# Reading the interface between a minibinder and EngB

The binder covers a patch of strand and surrounding loops on the probable GTP-binding protein EngB from Gammaproteobacteria. This surface mixes nonpolar side chains, polar and charged groups, and exposed backbone. The binder is a helical miniprotein of 74 residues.

Target sequence: MNDTLNFASASFMLSAPRLRECPHDSGCEVAFAGRSNAGKSSAINTLTRQTKLARTSKTPGRTQLINFFSLGGADRRLVDLPGYGFAKVPKATKEEWDRNLAEYLQNRLSLKALVLLMDIRHPLQEYDWQMIRWAAQANLPLHILLTKADKLNHGPASNALLKVRSELAKSGVETLSVQTFSALKKAGLDDLQGFLNQWLN

Starting binder sequence: SISKKTKKELKKAAKVLEKAAKAILKKKGASEISLYNAKIARDNFEEQVEEAESEEEAFALFKRFVNILLYQVQ

Here is the predicted structure of the unmutated complex.
Amino acid sequence: MNDTLNFASASFMLSAPRLRECPHDSGCEVAFAGRSNAGKSSAINTLTRQTKLARTSKTPGRTQLINFFSLGGADRRLVDLPGYGFAKVPKATKEEWDRNLAEYLQNRLSLKALVLLMDIRHPLQEYDWQMIRWAAQANLPLHILLTKADKLNHGPASNALLKVRSELAKSGVETLSVQTFSALKKAGLDDLQGFLNQWLN
Amino acid sequence: SISKKTKKELKKAAKVLEKAAKAILKKKGASEISLYNAKIARDNFEEQVEEAESEEEAFALFKRFVNILLYQVQ
Repeated sequence: MNDTLNFASASFMLSAPRLRECPHDSGCEVAFAGRSNAGKSSAINTLTRQTKLARTSKTPGRTQLINFFSLGGADRRLVDLPGYGFAKVPKATKEEWDRNLAEYLQNRLSLKALVLLMDIRHPLQEYDWQMIRWAAQANLPLHILLTKADKLNHGPASNALLKVRSELAKSGVETLSVQTFSALKKAGLDDLQGFLNQWLN
Repeated sequence: SISKKTKKELKKAAKVLEKAAKAILKKKGASEISLYNAKIARDNFEEQVEEAESEEEAFALFKRFVNILLYQVQ
């Protein structure tokens, strides 16, 4: 069975602020989440071989949108969730974003898995744990990318990976996997594609 | 290869289609986000067609853009 997904066929479908406005809930999708500086856009653009695919609106009020990309002629999607960790956001606005995101994760039936990106140098921050808890509550398979692995030598990168795995094992979260990733060196791309193929068919 | 004239004509057609899509969405009472989605689809197409290196590539990009708009207005 050589039903390989063509990630280069990825194209923008629409952006939605909340679940009600998402595309028709059929087929399969995998969502990408992470802090705004975790390299999520770079990872998506490397995966799809498109330098401009994962670009957001230039208007500030539109940066908190769920972006949907179709994988060519199929009911299969990549989903780019809003980045988190902004320091100067009104509490009510942050609570609204959290509610919309949690509602998407809990209720989106076509969402099959979550890819969570973290900078390898600063993993498992509080917002990352919030995402992990939400994925666990939704029974979503979770794949963690420790990004910007090129910033560390092999030994320190391996140690960071082992430490993150140990911390996650202590948490009791099931159905998760962790890898290092470098968009710059395209290292770890095969493993990411394998995860995506598993959950997008 | 592709001429600047062809790229300009495709961008002009895209703006006409965006306007038509917005008109349909407004008649249905769609949100400001829905109107924004049509604009983003056109913006993305215009950036992509500017980098196109052949008419075949440019027309394929335009076809994708049309299909995106059709999906959005359903």

Every structure and effect described here comes from computational prediction, not measurement. Each trial mutates the parent, meaning the best binder so far, and a mutation is carried forward only when the variant improves on it.

## Helices 2 and 3 of the binder

Problem: I'm deciding whether to order the p.Ser34Ala variant. Is it predicted to bind better or worse than the parent?

Solution: Neither; predicted binding is about the same. Position 34, in helix 2, makes no lasting target contact as serine or alanine, so the hydroxyl appears dispensable. Binder Arg64 gains a hydrogen bond to the backbone of target Ser9, but the parent stays.

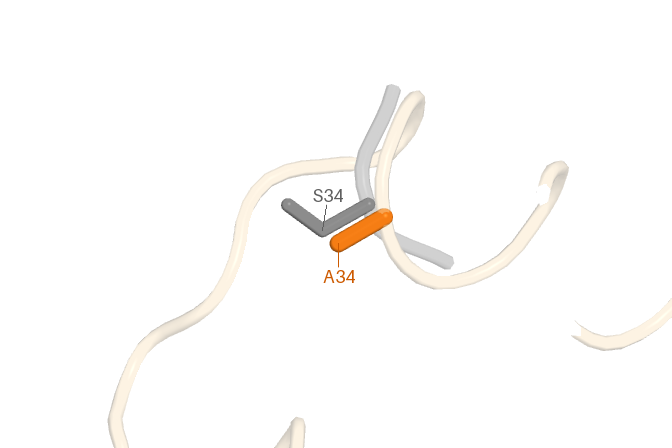
The p.Ser34Ala site, with the old side chain gray and the new one orange; target residues, blue in other close-ups, are too distant to appear. Here and below, any dashes link polar atoms that lie close in one sampled model; some don't hold up in repeat predictions, and the text doesn't count them.

Problem: Can the p.Gln72Ile variant out-bind the parent in the prediction?

Solution: No, it is predicted to fall short. Binder Gln72, in helix 3, hydrogen-bonds to the backbone of target Met13. An isoleucine side chain cannot make that bond, which may explain the loss, although the variant cannot be placed reliably.

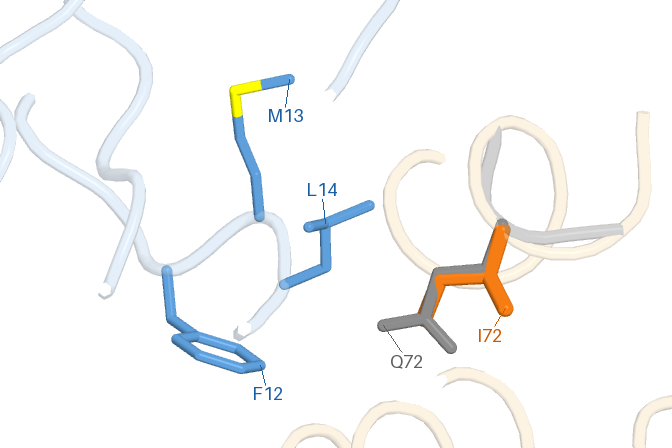
The p.Gln72Ile variant laid onto the parent's pose, beside target Phe12, Met13 and Leu14.

Problem: What is the effect of p.Glu51Tyr on predicted affinity?

Solution: Predicted affinity increases greatly, and the mutation is kept. Neither residue at this helix 2 position holds a steady target contact, so the benefit seems indirect. Binder Asn44 now packs against target Phe12 and hydrogen-bonds to its backbone, and binder Ile40 meets target Arg55, while binder Arg64 leaves target Ser11. Helix 2 may be seated better.

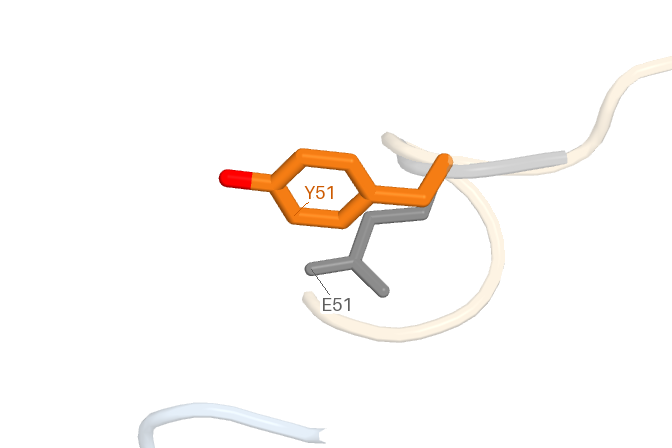
The p.Glu51Tyr site, with the old binder laid onto the new pose and no target residue near enough to draw.

Problem: Before I order p.Leu69Phe, should I expect better or worse binding than the parent's?

Solution: Better; predicted binding improves, and Phe69 joins Tyr51 in the parent. This helix 3 position has no consistent contact with the target before or after, so the contacts do not explain the gain.

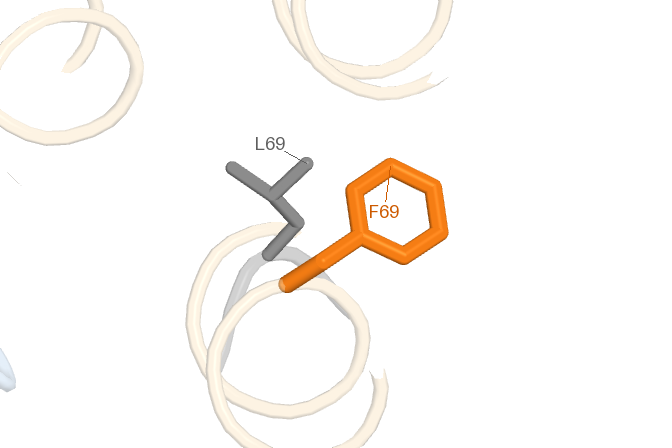
The p.Leu69Phe site, with no target residue within drawing range.

## The strand and its flanking loops

Problem: Is p.Gln48His expected to out-bind the parent?

Solution: No, its predicted binding falls far short. Binder Gln48, in helix 2, hydrogen-bonds to the backbone of target Ala10 and to target Ser11 and Gln50. The variant has no dependable pose. Histidine is also polar, but its rigid ring probably cannot put a donor and an acceptor where glutamine's amide does.

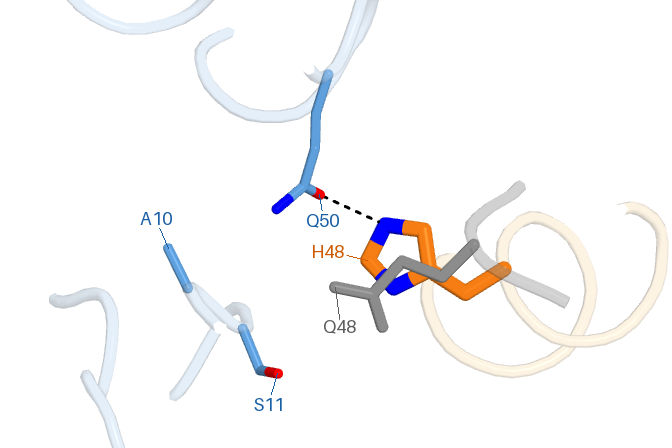
The p.Gln48His site with target Ala10, Ser11 and Gln50.

Problem: How do p.Tyr36Asp and p.Ile40Thr together affect computed affinity?

Solution: Computed affinity decreases sharply. In helix 2, binder Tyr36 lies against target Thr59, Pro60 and Leu65, whereas the short, charged aspartate holds none of them. Binder Thr40 still touches target Phe12, as isoleucine does. Binder Glu32 also loses target Pro60, and binder Asn44 loses its packing and backbone bond with target Phe12. Removing the aromatic ring is a plausible cause, but the two mutations are not separated.

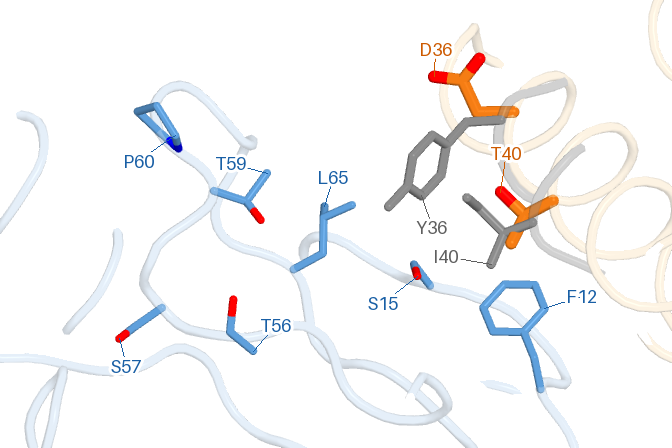
The p.Tyr36Asp and p.Ile40Thr sites among target residues including Phe12, Thr59, Pro60 and Leu65.

Problem: I'm considering p.Tyr71Val. Is its modelled binding better or worse than the parent's?

Solution: Much worse; modelled binding drops steeply. Binder Tyr71, in helix 3, rests against target Met13, Leu14 and Pro23 and hydrogen-bonds to the backbone of target His24. Valine only grazes the nonpolar residues and has no hydroxyl, so it seems too small for this site. Contacts shift elsewhere too: binder Glu47 gains a salt bridge with target Lys52, while binder Asn44 loses its bond to the backbone of target Phe12.

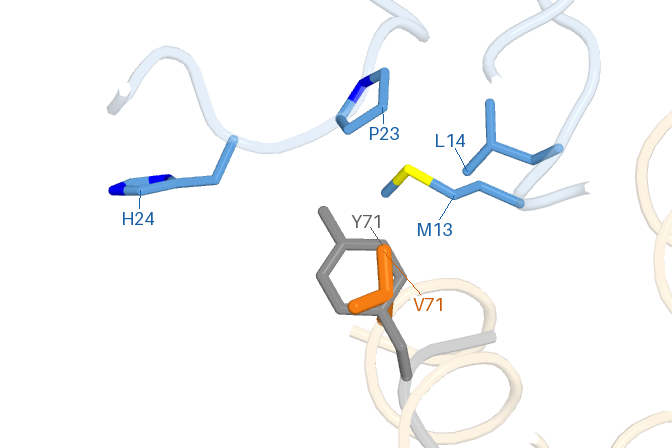
The p.Tyr71Val site with target Met13, Leu14, Pro23 and His24.

Problem: Can p.Lys39Ser beat the parent's predicted binding?

Solution: No, the prediction is a tie, and the parent keeps Lys39. Neither side chain at this helix 2 position engages the target steadily, which suggests that the positive charge is unnecessary. A salt bridge appears between binder Asp43 and target Arg55 without a discernible benefit.

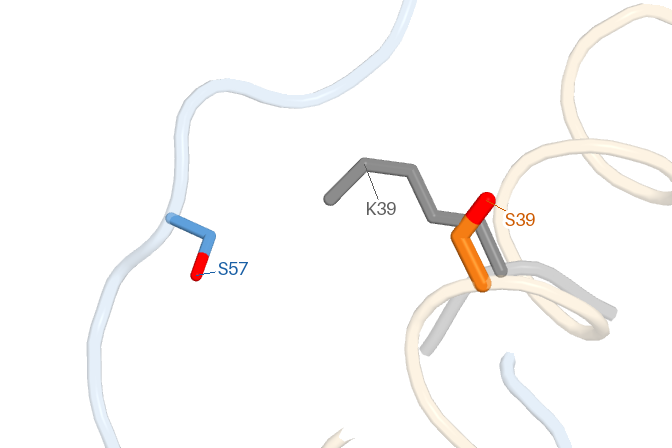
The p.Lys39Ser site with target Ser57.

Problem: What do p.Asn37Gln and p.Glu57Leu together do to predicted affinity?

Solution: Predicted affinity decreases greatly. Binder Asn37, in helix 2, fits against target Phe12, Leu14 and Ser15 and hydrogen-bonds to the Ser15 backbone. Binder Glu57, in helix 3, has no stable target contact. Glutamine's extra methylene could push the amide out of position, but the variant's placement is uncertain and either mutation could contribute.

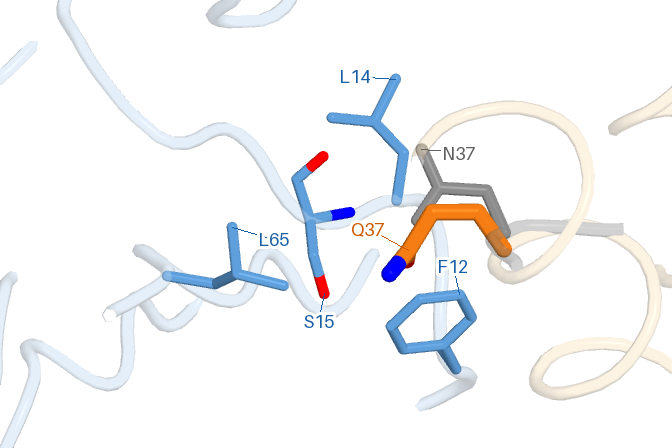
The p.Asn37Gln site, laid onto the parent's pose, with target Phe12, Leu14, Ser15 and Leu65.

## Along the face of helix 2

Problem: If I order p.Glu47Arg, is it expected to bind better or worse than the parent?

Solution: Far worse; expected binding drops. Binder Glu47 packs against target Lys52. Arginine keeps that contact and adds a hydrogen bond to the same residue's backbone, so lost contacts are not the explanation. More likely, a positive charge is unwelcome near target Lys52 and Arg55.

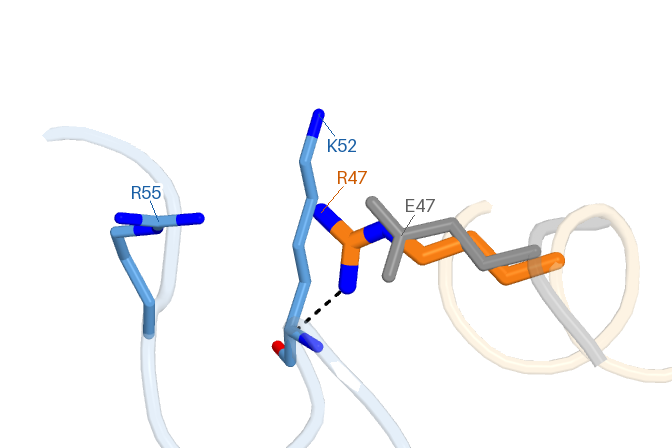
The p.Glu47Arg site with target Lys52 and Arg55.

Problem: Does the model have p.Gln48Arg out-binding the parent?

Solution: No, its modelled binding falls far short. Arginine hydrogen-bonds to the backbones of target Ala8 and Ala10 and leans on target Gln50, but gives up glutamine's bonds to target Ser11 and Gln50. Binder Asn44 loses its bond to the backbone of target Phe12, while binder Arg64 gains contact with target Ser11. Arginine is longer and its side chain only donates hydrogen bonds, so it probably cannot replace the amide.

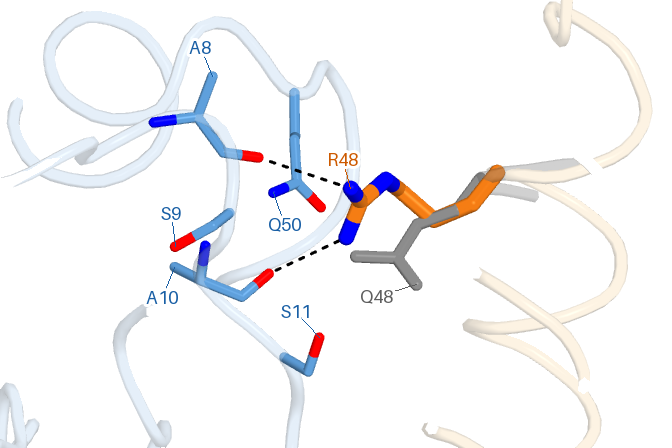
The p.Gln48Arg site with target Ala8, Ser9, Ala10, Ser11 and Gln50.

Problem: How does p.Ile33Gln change computed affinity?

Solution: Computed affinity decreases steeply. Binder Ile33 nestles against target Pro17 and Leu65, both nonpolar. The variant yields no trustworthy pose, but a polar amide would presumably have to shed water here with little hydrogen bonding in return.

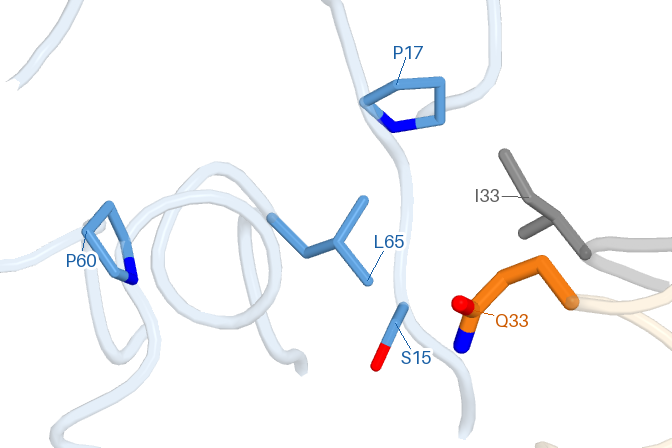
The p.Ile33Gln site with target Ser15, Pro17, Pro60 and Leu65.

Problem: I'm weighing an order for p.Lys39Trp. Is predicted binding better or worse than the parent's?

Solution: Much worse; predicted binding drops. Binder Lys39 has no persistent target contact to lose, and the variant cannot be placed with confidence. Because serine is tolerated here, tryptophan's bulk is a likelier cause than the missing charge.

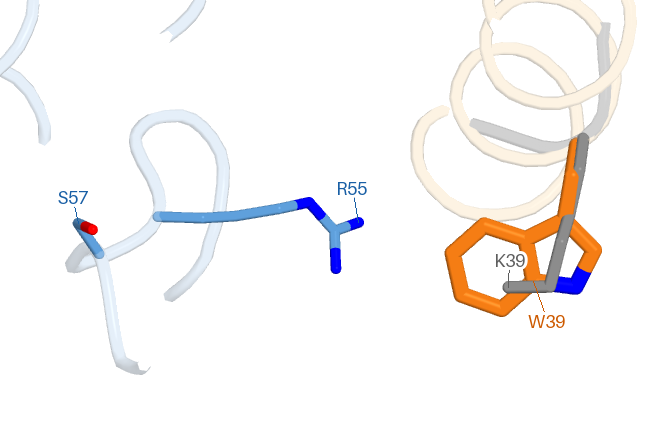
The p.Lys39Trp site with target Arg55 and Ser57.

Problem: Can p.Ile40Ala out-bind the parent in the model?

Solution: Yes, it is predicted to, and Ala40 is carried forward. Alanine touches target Phe12, as isoleucine does. Binder Asn44 gains packing against target Ser11, while binder Glu32 loses target Pro60. The smaller side chain may let helix 2 settle more comfortably against the strand.

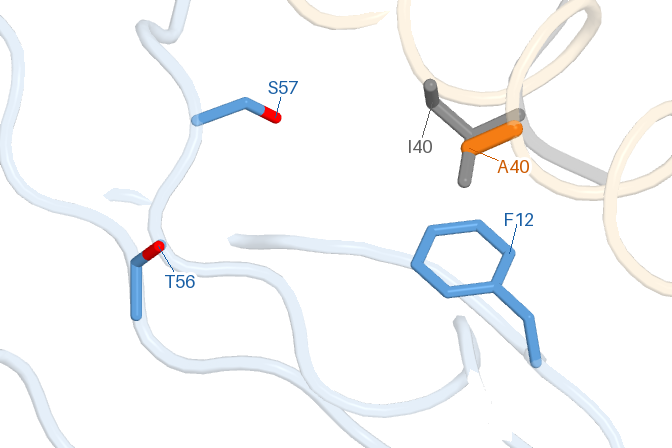
The p.Ile40Ala site with target Phe12, Thr56 and Ser57.

Problem: What effect does p.Gln48Ser have on predicted affinity?

Solution: Predicted affinity decreases greatly. In this parent, binder Gln48 hydrogen-bonds to target Ser11 and the backbone of target Ala10. Serine merely brushes target Gln50 and appears too short to make those bonds. Binder Glu32 regains target Pro60, but binder Ile33 loses target Pro17, and binder Asn44 and Glu47 lose their respective bonds to target Gln50 and the backbone of target Thr51.

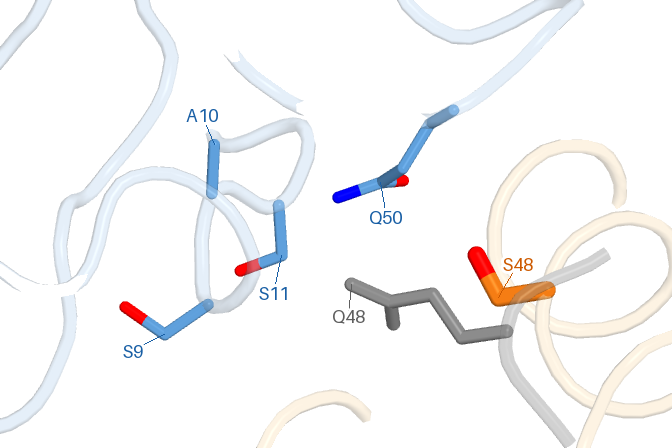
The p.Gln48Ser site with target Ser9, Ala10, Ser11 and Gln50.

Problem: Suppose I order p.Asn37Gln combined with p.Gln48Phe. Should I expect better or worse binding than the parent's?

Solution: Far worse; computed binding drops, and no reliable pose emerges. Binder Asn37 and Gln48 hydrogen-bond to the target backbone at Ser15 and Ala10, respectively. Glutamine lengthens the first side chain, and phenylalanine removes the second's polar groups. Both could hurt, and this trial cannot divide the effect between them.

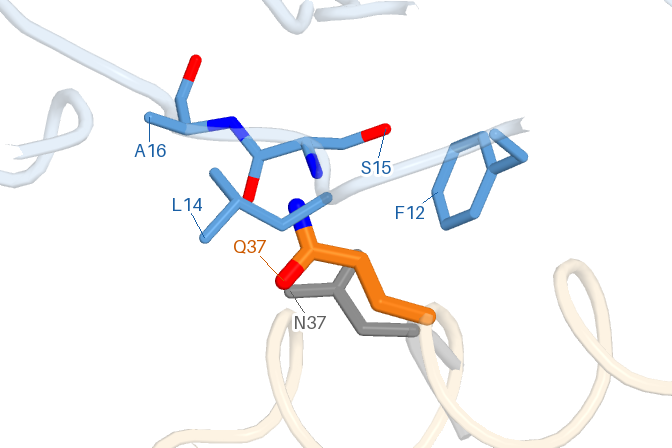
The p.Asn37Gln site, laid onto the parent's pose, with target Phe12, Leu14, Ser15 and Ala16.

## The middle of helix 2 and the face of helix 3

Problem: Can a variant with p.Asp43Glu and p.Asn67Glu surpass the parent's predicted binding?

Solution: Yes, in the prediction it can, and both mutations are kept. Binder Asp43, in helix 2, forms a salt bridge with target Arg55. The longer glutamate preserves it and also packs against that arginine. Binder position 67, in helix 3, makes no steady target contact either way. The added packing may help, but neither mutation is tested alone.

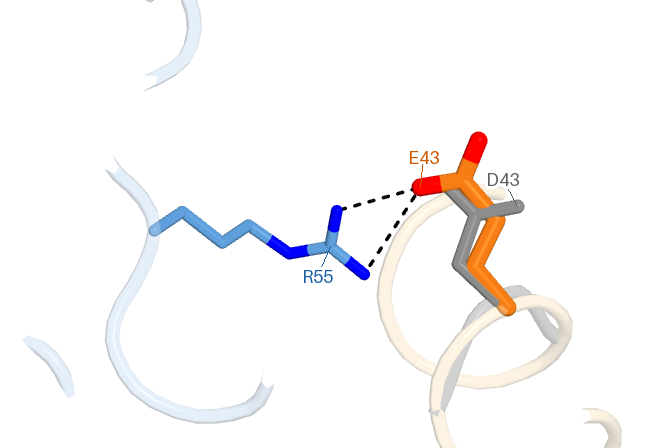
The p.Asp43Glu site with target Arg55.

Problem: How does p.Tyr71Lys affect modelled affinity?

Solution: Modelled affinity decreases sharply. Lysine retains neither the tyrosine's packing against target Met13, Leu14 and Pro23 nor its bond to the backbone of target His24. Taken with the valine result, this suggests that neither length nor nonpolar character alone replaces the broad, hydroxyl-tipped ring.

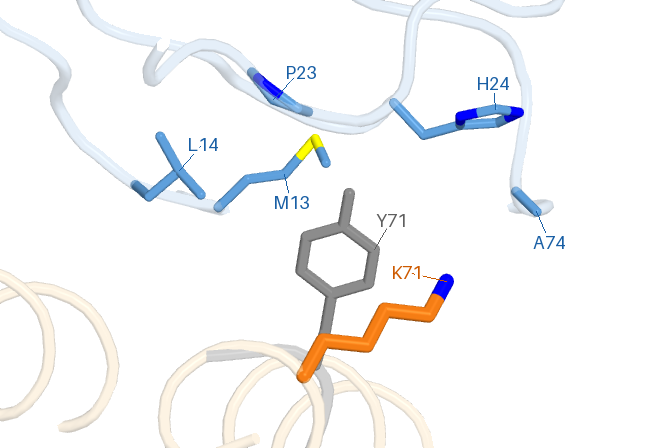
The p.Tyr71Lys site with target Met13, Leu14, Pro23, His24 and Ala74.

## The whole interface

The best design carries p.Ile40Ala, p.Asp43Glu, p.Glu51Tyr, p.Asn67Glu and p.Leu69Phe. It is predicted to bind far better than the starting binder, and its interface is modelled with confidence.

Final binder sequence: SISKKTKKELKKAAKVLEKAAKAILKKKGASEISLYNAKAARENFEEQVEYAESEEEAFALFKRFVEIFLYQVQ

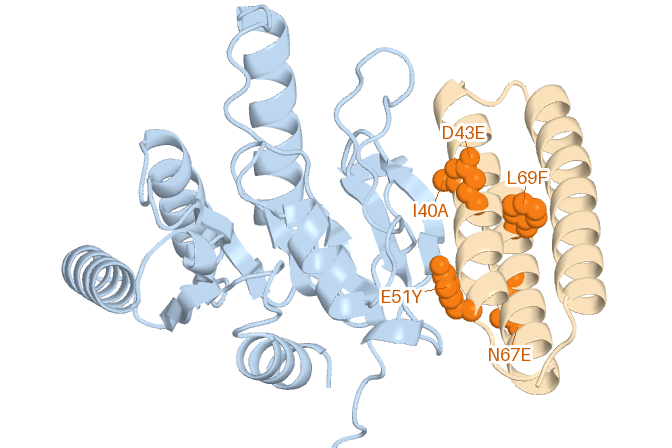
The final complex, with the target pale blue, the binder pale orange and the side chains that differ from the start as orange spheres.

The predictions favor a binder whose amide side chains meet EngB's exposed backbone: binder Asn37, Asn44, Gln48 and Gln72 bond to target Ser15, Phe12, Ala10 and Met13, respectively. Nonpolar packing accompanies these bonds, with binder Ile33 on target Pro17 and Leu65, binder Tyr36 on target Pro60 and Leu65, and binder Ile68 and Tyr71 on target Met13. They also favor a small alanine at binder position 40, over target Phe12, and acidic side chains at binder positions 43 and 47, near target Arg55 and Lys52. Aromatic residues at binder positions 51 and 69 help without steady target contact.

The changes to avoid, by the same predictions, are a polar residue at binder position 33, a bulky ring at 39, a positive charge at 47, loss of the tyrosine ring at 71, and replacement of the glutamines at 48 and 72.